Student: A phenylalanine with a second one right beside it stands out in this site on the target, a TITAN-like protein from rosids.

The target sequence is: MADHSVKPNTNSKLSFTSQNHNVTKREKEKKKDKKCEFEFCKVCKLNHNQGPRHKYFPNHKTALSSFLCRFQNKINDVRFFLRNPNVFRPEHADRNRFWCVFCDTDVDELDSSFACENAINHLAGGHHLKNLKHFLWQYGGKMDQLDKYRISETDLTKWEKKCESLKVEAMVAPTEGSGLKYGASNEMSIRYLIQDSLKFRTLVQIFMRLIFQIQVC

The starting minibinder, 64 residues long, is: MSVSIEEKVEFFNAIQQLLLLRLNDPDDDGGENSPEVQELIREMREKFPDLIESLIEEEEEEEE

Backbone model:
Amino acid sequence: MADHSVKPNTNSKLSFTSQNHNVTKREKEKKKDKKCEFEFCKVCKLNHNQGPRHKYFPNHKTALSSFLCRFQNKINDVRFFLRNPNVFRPEHADRNRFWCVFCDTDVDELDSSFACENAINHLAGGHHLKNLKHFLWQYGGKMDQLDKYRISETDLTKWEKKCESLKVEAMVAPTEGSGLKYGASNEMSIRYLIQDSLKFRTLVQIFMRLIFQIQVC
Amino acid sequence: MSVSIEEKVEFFNAIQQLLLLRLNDPDDDGGENSPEVQELIREMREKFPDLIESLIEEEEEEEE
């Protein structure tokens, strides 16, 4: 039998995926040689032959920090809608998309009732958390910063309650439908929020920082 | 004249639109190379000059 590593371990009852996680003599020998096969690092956008040690290099750590900063900015944009739910209009749906670099997936809002609804559910989901943990482990991220790149189930629940209140508000006021597109169900909530001068000042500060952040991140 | 509640609501909605355009940007750079983001910022600066000036004045007063 030339194929001697396949049958003896009977791990073939692992029939679903891991059959191809082949730990071979060749992989062990690559570690000993200090020169591994070239592999692509999507954080650094380069090929290297350093194996698992690559993630400890200063240039990689710098690239990882920038990579995670860009995602932090994206999730902070989603968190605005988490805190300020907005009834979503279909004409905006094809432009409201979220690319998740941890899951390699494109999250659309084509059938959503609220802005970023699918992105919020994705970022709070178990699939995202699993991939996020694997990413941080693989590329040398800090596990104690996990919550920077996800949405908690607590915050999801709060958002769901706010969304339900918005639906009830829309149902209570159909006789006053004056043709306002966003405003019939959502404008009263926005007016209530905006009358708090501290929250409005924060909104203007967000805009000013967005203008200047374009050049930094 | 002070900023009206209607102007504040319009600004809030414009911020939401700006954030959606940033999220949709394929360059994933916060809108740095997005003509749509930059055009909306320009439109917002033209439409809401009193609102921006009001914040600047408030910050100057607080620093004194």

How do they meet?

Tutor: All structures and outcomes here are model predictions, so experiments might show something different. That residue is the target's Phe80, and its neighbor is Phe81. The binder's first helix lies across both, and across target Ile190, Ile194, Phe200 and Phe207, while its second and third helices extend the interface. Charged target residues such as Asp77 and Arg201 accompany this hydrophobic surface. Any residue numbered above 64 belongs to the target.

Student: What happens with Arg22 to His in the first helix, together with Glu32 to Asn in the following loop?

Tutor: The calculation strongly disfavors this mutant. Arg22 forms a salt bridge with target Asp77 and rests against Leu210, while Glu32 only grazes Ile214. The shorter, mostly neutral histidine probably cannot replace that bridge, but the mutant has no reliable placement on the target, and the two effects cannot be separated.

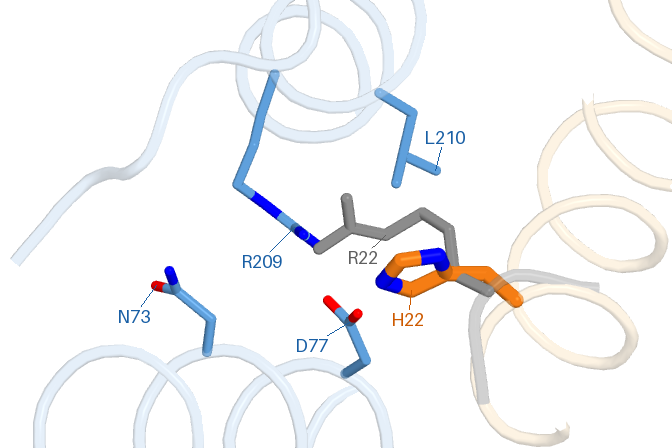
Arg22 to His near target Asp77 and Leu210, with the old side chain gray, the new one orange and target residues blue. Dashes in these pictures mark polar contacts in a single prediction; the text follows the consensus of the predictions, so the two can differ.

Student: And Leu19 to Asn, in the first helix?

Tutor: It is also strongly disfavored. Leu19 sits against target Asp77, Phe80 and Phe81. The mutant's placement is too uncertain to describe, but a polar amide plausibly suits those aromatic rings less well than leucine does.

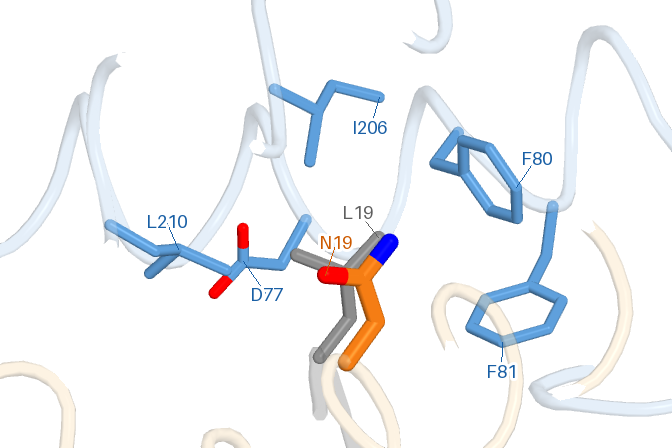
Leu19 to Asn, with target Asp77, Phe80 and Phe81.

Student: What about Glu62 to Trp, near the end of the third helix?

Tutor: The calculation is essentially indifferent. The salt bridge to target Arg201 disappears, and tryptophan finds no lasting partner, which suggests that this bridge contributes little. Glu62 stays.

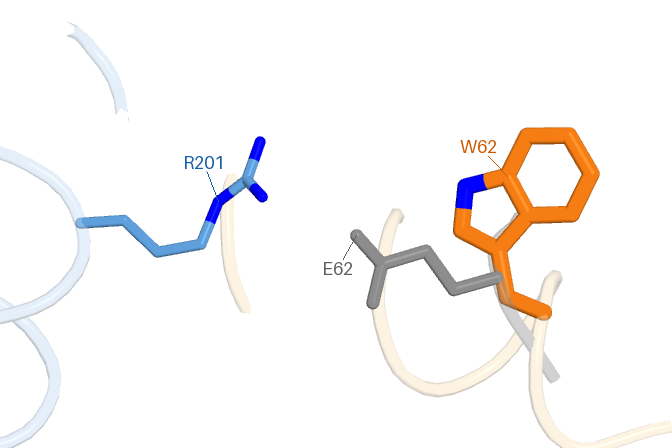
Glu62 to Trp, with target Arg201.

Student: How does Glu58 to Tyr fare, in the same helix?

Tutor: It is neither favored nor disfavored, and is not kept. Glutamate only brushes target Arg201, whereas tyrosine lies against it. Binder Asn24 gains a hydrogen bond to the Arg95 backbone, but Gln16 loses its bond to Asn86, and Ile52 leaves Met208. These shifts may cancel.

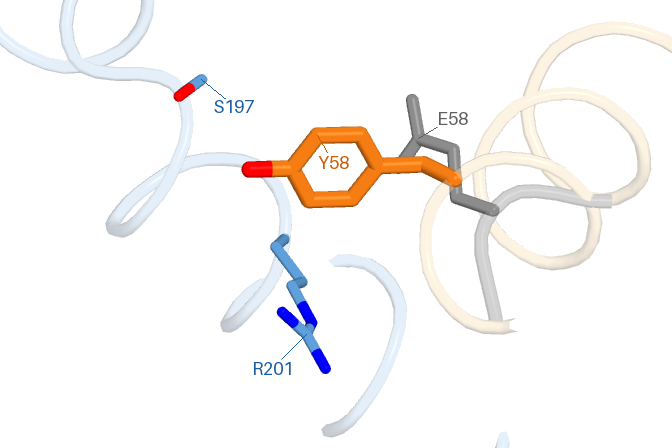
Glu58 to Tyr, with target Ser197 and Arg201.

Student: Suppose Lys8 to Val in the first helix comes with Leu55 to Tyr in the third.

Tutor: The mutant comes out about level, so the starting design remains the running best. Valine keeps lysine's contacts with target Ile194 and Phe200, suggesting that lysine serves there through its hydrocarbon stem. Tyrosine retains Val204 and Gln205 and trades Arg201 for Met208. Binder Glu6 also loses its salt bridge to Arg191.

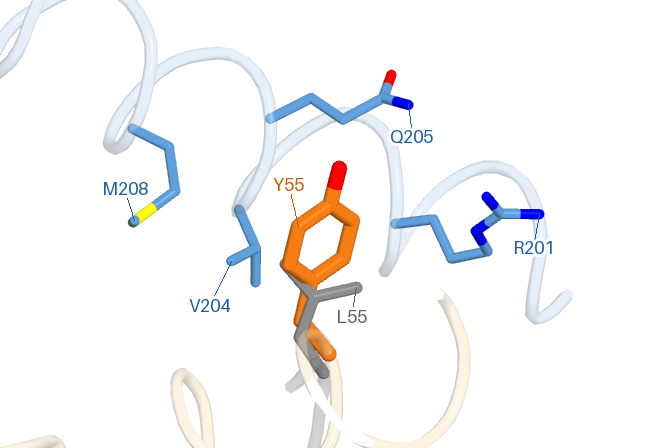
Leu55 to Tyr, with target Arg201, Val204, Gln205 and Met208.

Student: What does Phe12 to Ile do in the first helix?

Tutor: It is heavily disfavored by the calculation. Phe12 reaches target Phe80, Asn84, Ile190, Leu193, Ile194 and Leu203. Isoleucine picks up Phe200 but loses Phe80, Asn84 and Leu193, and binder Phe11 comes away from Phe200 and Leu203. Hydrophobicity alone seems insufficient in a pocket that a broad ring can span.

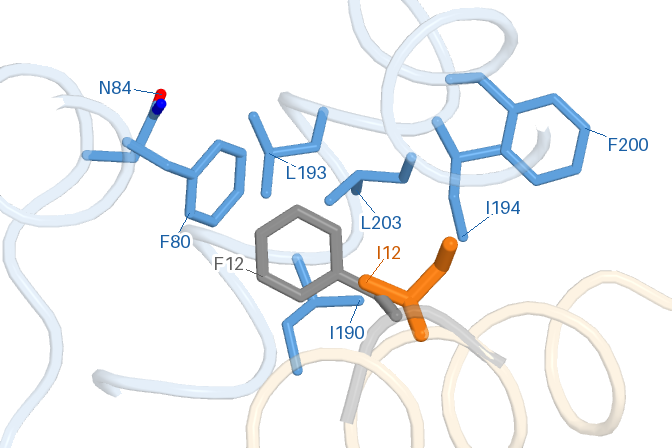
Phe12 to Ile, among target Phe80, Asn84, Ile190, Leu193 and Leu203.

Student: And Leu23 to Ile, toward the end of that helix?

Tutor: The calculation favors it, and it becomes the running best. Both side chains touch target Asp77, Val78 and Phe98, but isoleucine exchanges Lys74 for Phe81. Binder Asn24 also gains hydrogen bonds to the backbone of Arg95 and Arg97. Branching closer to the main chain may fit this aromatic patch better without adding bulk. Ile23 is carried forward.

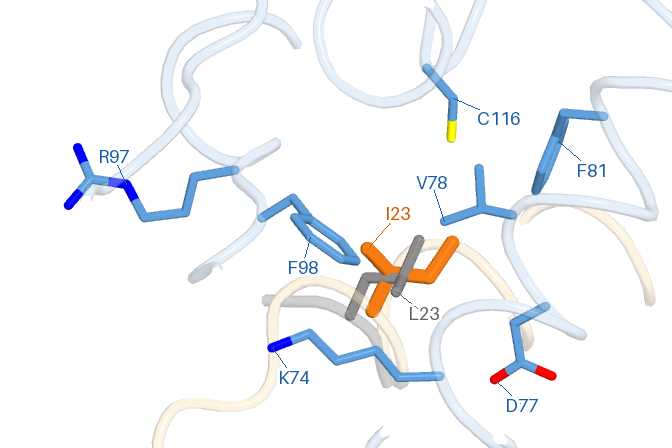
Leu23 to Ile, with target Lys74, Val78, Phe81 and Phe98.

Student: On that background, what about Leu19 to Gln?

Tutor: It is disfavored by a wide margin. Glutamine still meets target Asp77, Phe80 and Phe81 and even reaches Ile206, but binder Phe11 loses Phe200, Val204 and Leu203. Burying an amide probably costs hydration that these contacts do not repay.

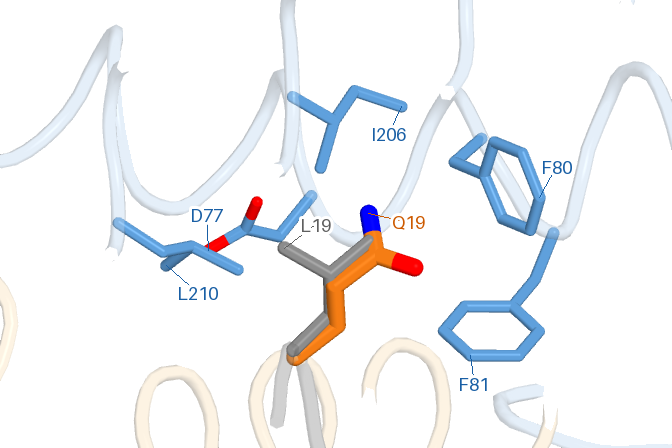
Leu19 to Gln, with target Asp77, Phe80, Phe81 and Ile206.

Student: How about Leu19 to Arg, with Arg45 to Leu in the second helix?

Tutor: This pair is disfavored. Arg19 keeps leucine's partners and adds a salt bridge to target Asp77, while Leu45 retains Phe207 and Ile211. The bridge may partly offset the cost of placing a charge in a hydrophobic patch, though the share of each substitution is unknown.

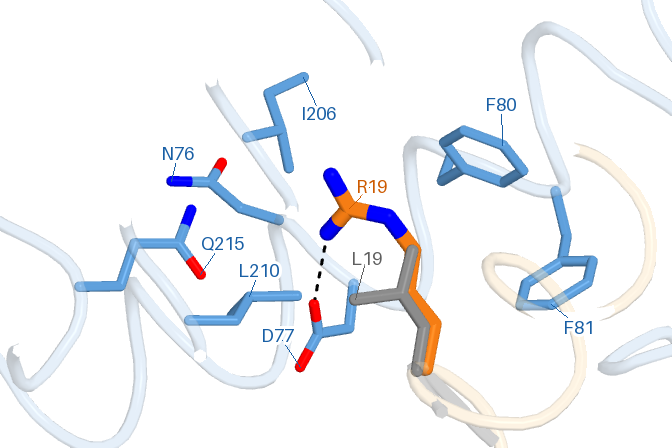
Leu19 to Arg, beside target Asp77, Phe80 and Phe81.

Student: And Leu19 to Ser alone?

Tutor: The calculation disfavors it strongly. Serine keeps target Phe81 but loses Asp77 and Phe80, and binder Phe11 again leaves Phe200 and Leu203. Short and long polar replacements all fall behind, which points to a need for nonpolar bulk here.

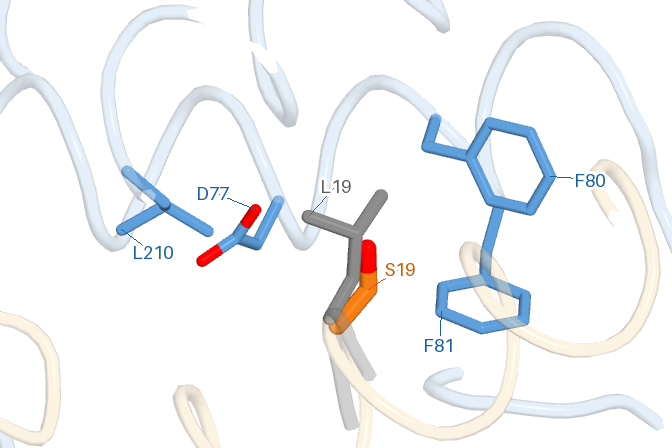
Leu19 to Ser, with target Asp77, Phe80 and Phe81.

Student: What comes of Gln16 to Ile in the first helix, plus Leu55 to Val?

Tutor: There is no clear preference, and neither is kept. Ile16 holds on to target Phe80 and Phe81 but loses Asn86, and Val55 keeps Val204 but loses Arg201. Those polar neighbors may matter little, or the substitutions may offset each other.

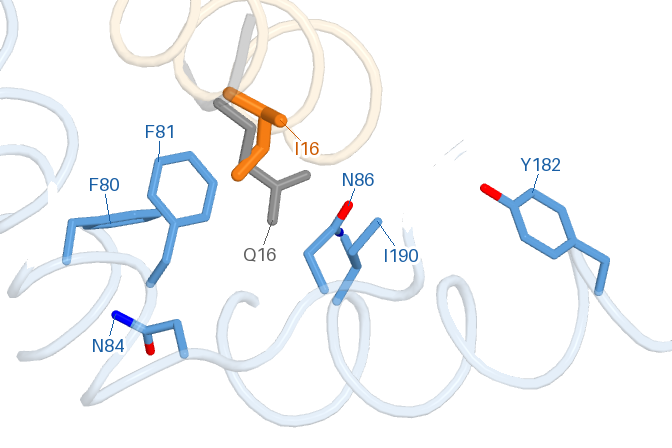
Gln16 to Ile, with target Phe80, Phe81 and Asn86.

Student: What if Phe12 to Ser is paired with Arg45 to Leu?

Tutor: That mutant is disfavored relative to the running best. Serine only skims the pocket that the ring fills, and Leu45 keeps target Phe207 but loses Ile211. The vacated pocket is a likely cause, although the contacts do not explain why this setback is milder than with Ile12.

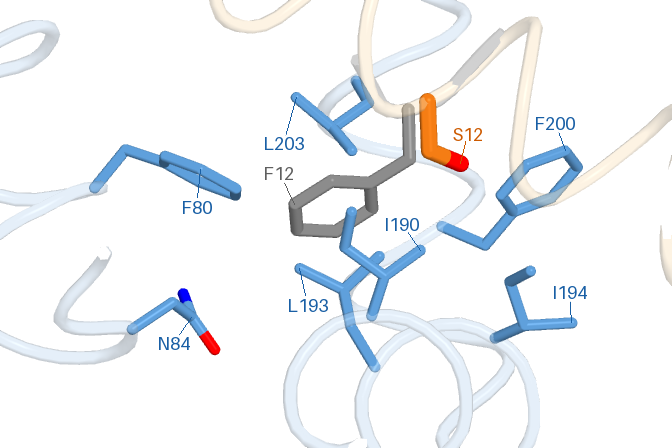
Phe12 to Ser, among target Phe80, Ile190, Ile194 and Leu203.

Student: And Ile15 to Phe, in the middle of the first helix?

Tutor: It roughly ties with the running best, so Ile15 stays. The ring keeps target Phe80, Leu203 and Phe207 and adds Ile206, while binder Ile41 loses Phe207 and Ile214. There seems to be room for a larger hydrophobic group, but no net benefit.

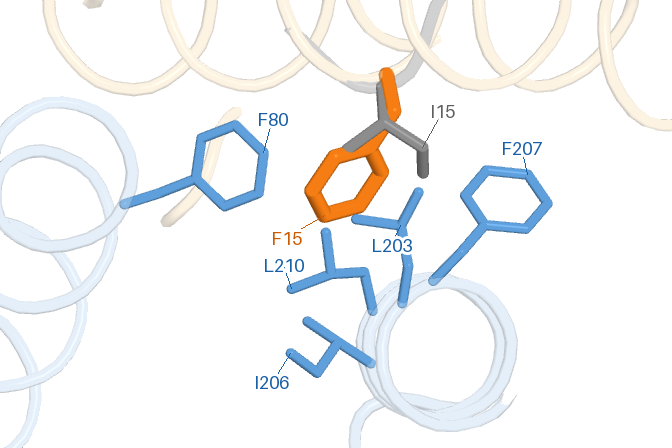
Ile15 to Phe, with target Phe80, Leu203, Ile206 and Phe207.

Student: How does Glu59 to Met do, in the third helix?

Tutor: The calculation sees little difference, and Glu59 remains. Glutamate lightly touches target Arg201 and Gln205, and methionine only brushes Gln205. The position is probably too peripheral for a hydrophobic side chain to help.

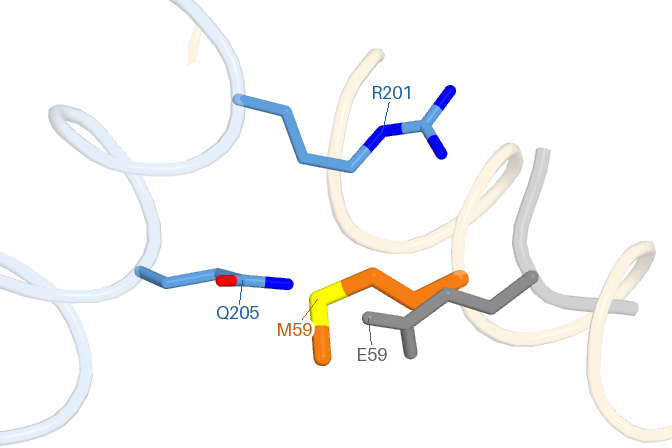
Glu59 to Met, with target Arg201 and Gln205.

Student: What about Leu51 to Tyr, earlier in that helix?

Tutor: It is disfavored. Leucine nestles against target Phe200, which tyrosine hardly contacts. Binder Lys8 and Phe11 lose Phe200 too, although Phe12 gains it. The larger, hydroxyl-bearing ring may disturb the packing around that target residue.

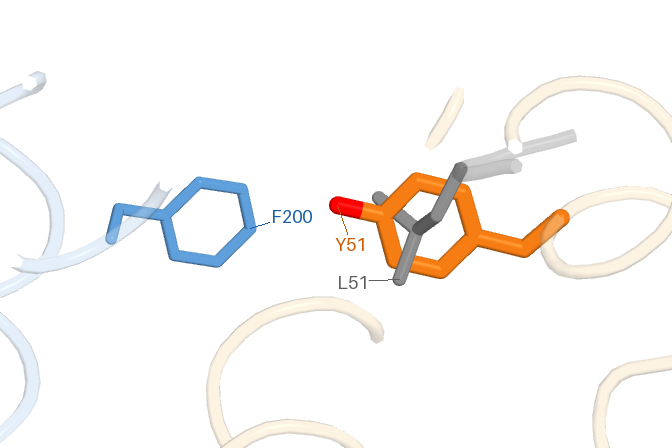
Leu51 to Tyr, with target Phe200.

Student: And Asn24 to Ser in the first helix, together with Ile56 to Phe in the third?

Tutor: This pair is favored by the calculation and becomes the running best. Serine preserves the hydrogen bonds to the target backbone at Arg95 and Arg97. Ile56 has no steady partner, whereas Phe56 lies against Met208, whose sulfur-bearing side chain suits an aromatic ring. Binder Glu36 and Glu58 also gain salt bridges to Arg95 and Arg201, respectively. Either substitution, or both, could be responsible.

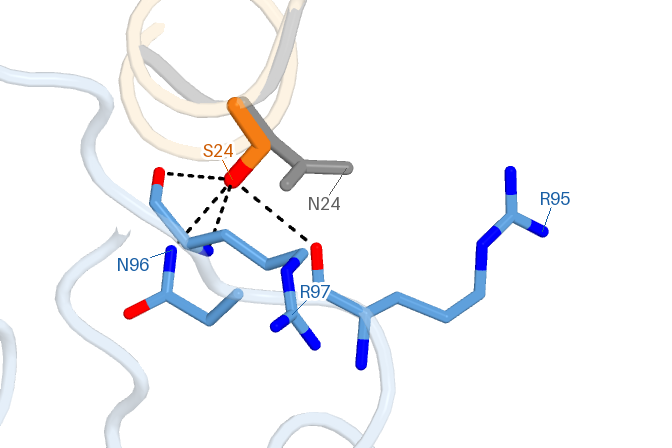
Asn24 to Ser, with target Arg95, Asn96 and Arg97.

Student: Which design is best overall?

Tutor: The one combining Leu23 to Ile, Asn24 to Ser and Ile56 to Phe. It is strongly favored over the start, and its interface is predicted with confidence.

Its sequence is: MSVSIEEKVEFFNAIQQLLLLRISDPDDDGGENSPEVQELIREMREKFPDLIESLFEEEEEEEE

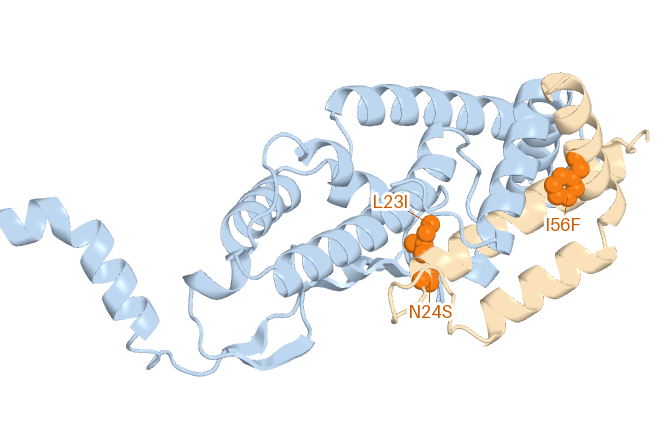
The final complex, with the target pale blue, the binder pale orange and the side chains that differ from the start as orange spheres.

Student: So what does this target want from a binder?

Tutor: The predictions favor a first helix with a closely fitted hydrophobic face: an aromatic ring at binder position 12, leucine at 19 against target Phe80 and Phe81, and isoleucine at 23 against Val78, Phe81 and Phe98. At 51, they prefer leucine to tyrosine beside target Phe200. Binder Phe11 loses contacts in several disfavored mutants and may matter too, though it is never itself substituted.

With less certainty, because the evidence comes from paired substitutions, they favor arginine at 22 facing target Asp77, a small hydrogen-bonding side chain at 24 and a ring at 56 beside Met208. The substitutions tried at binder positions 8, 15, 16, 55, 58, 59 and 62 leave predicted binding about the same. What the predictions argue against most consistently is removing the ring at 12 or putting a polar or charged side chain at 19.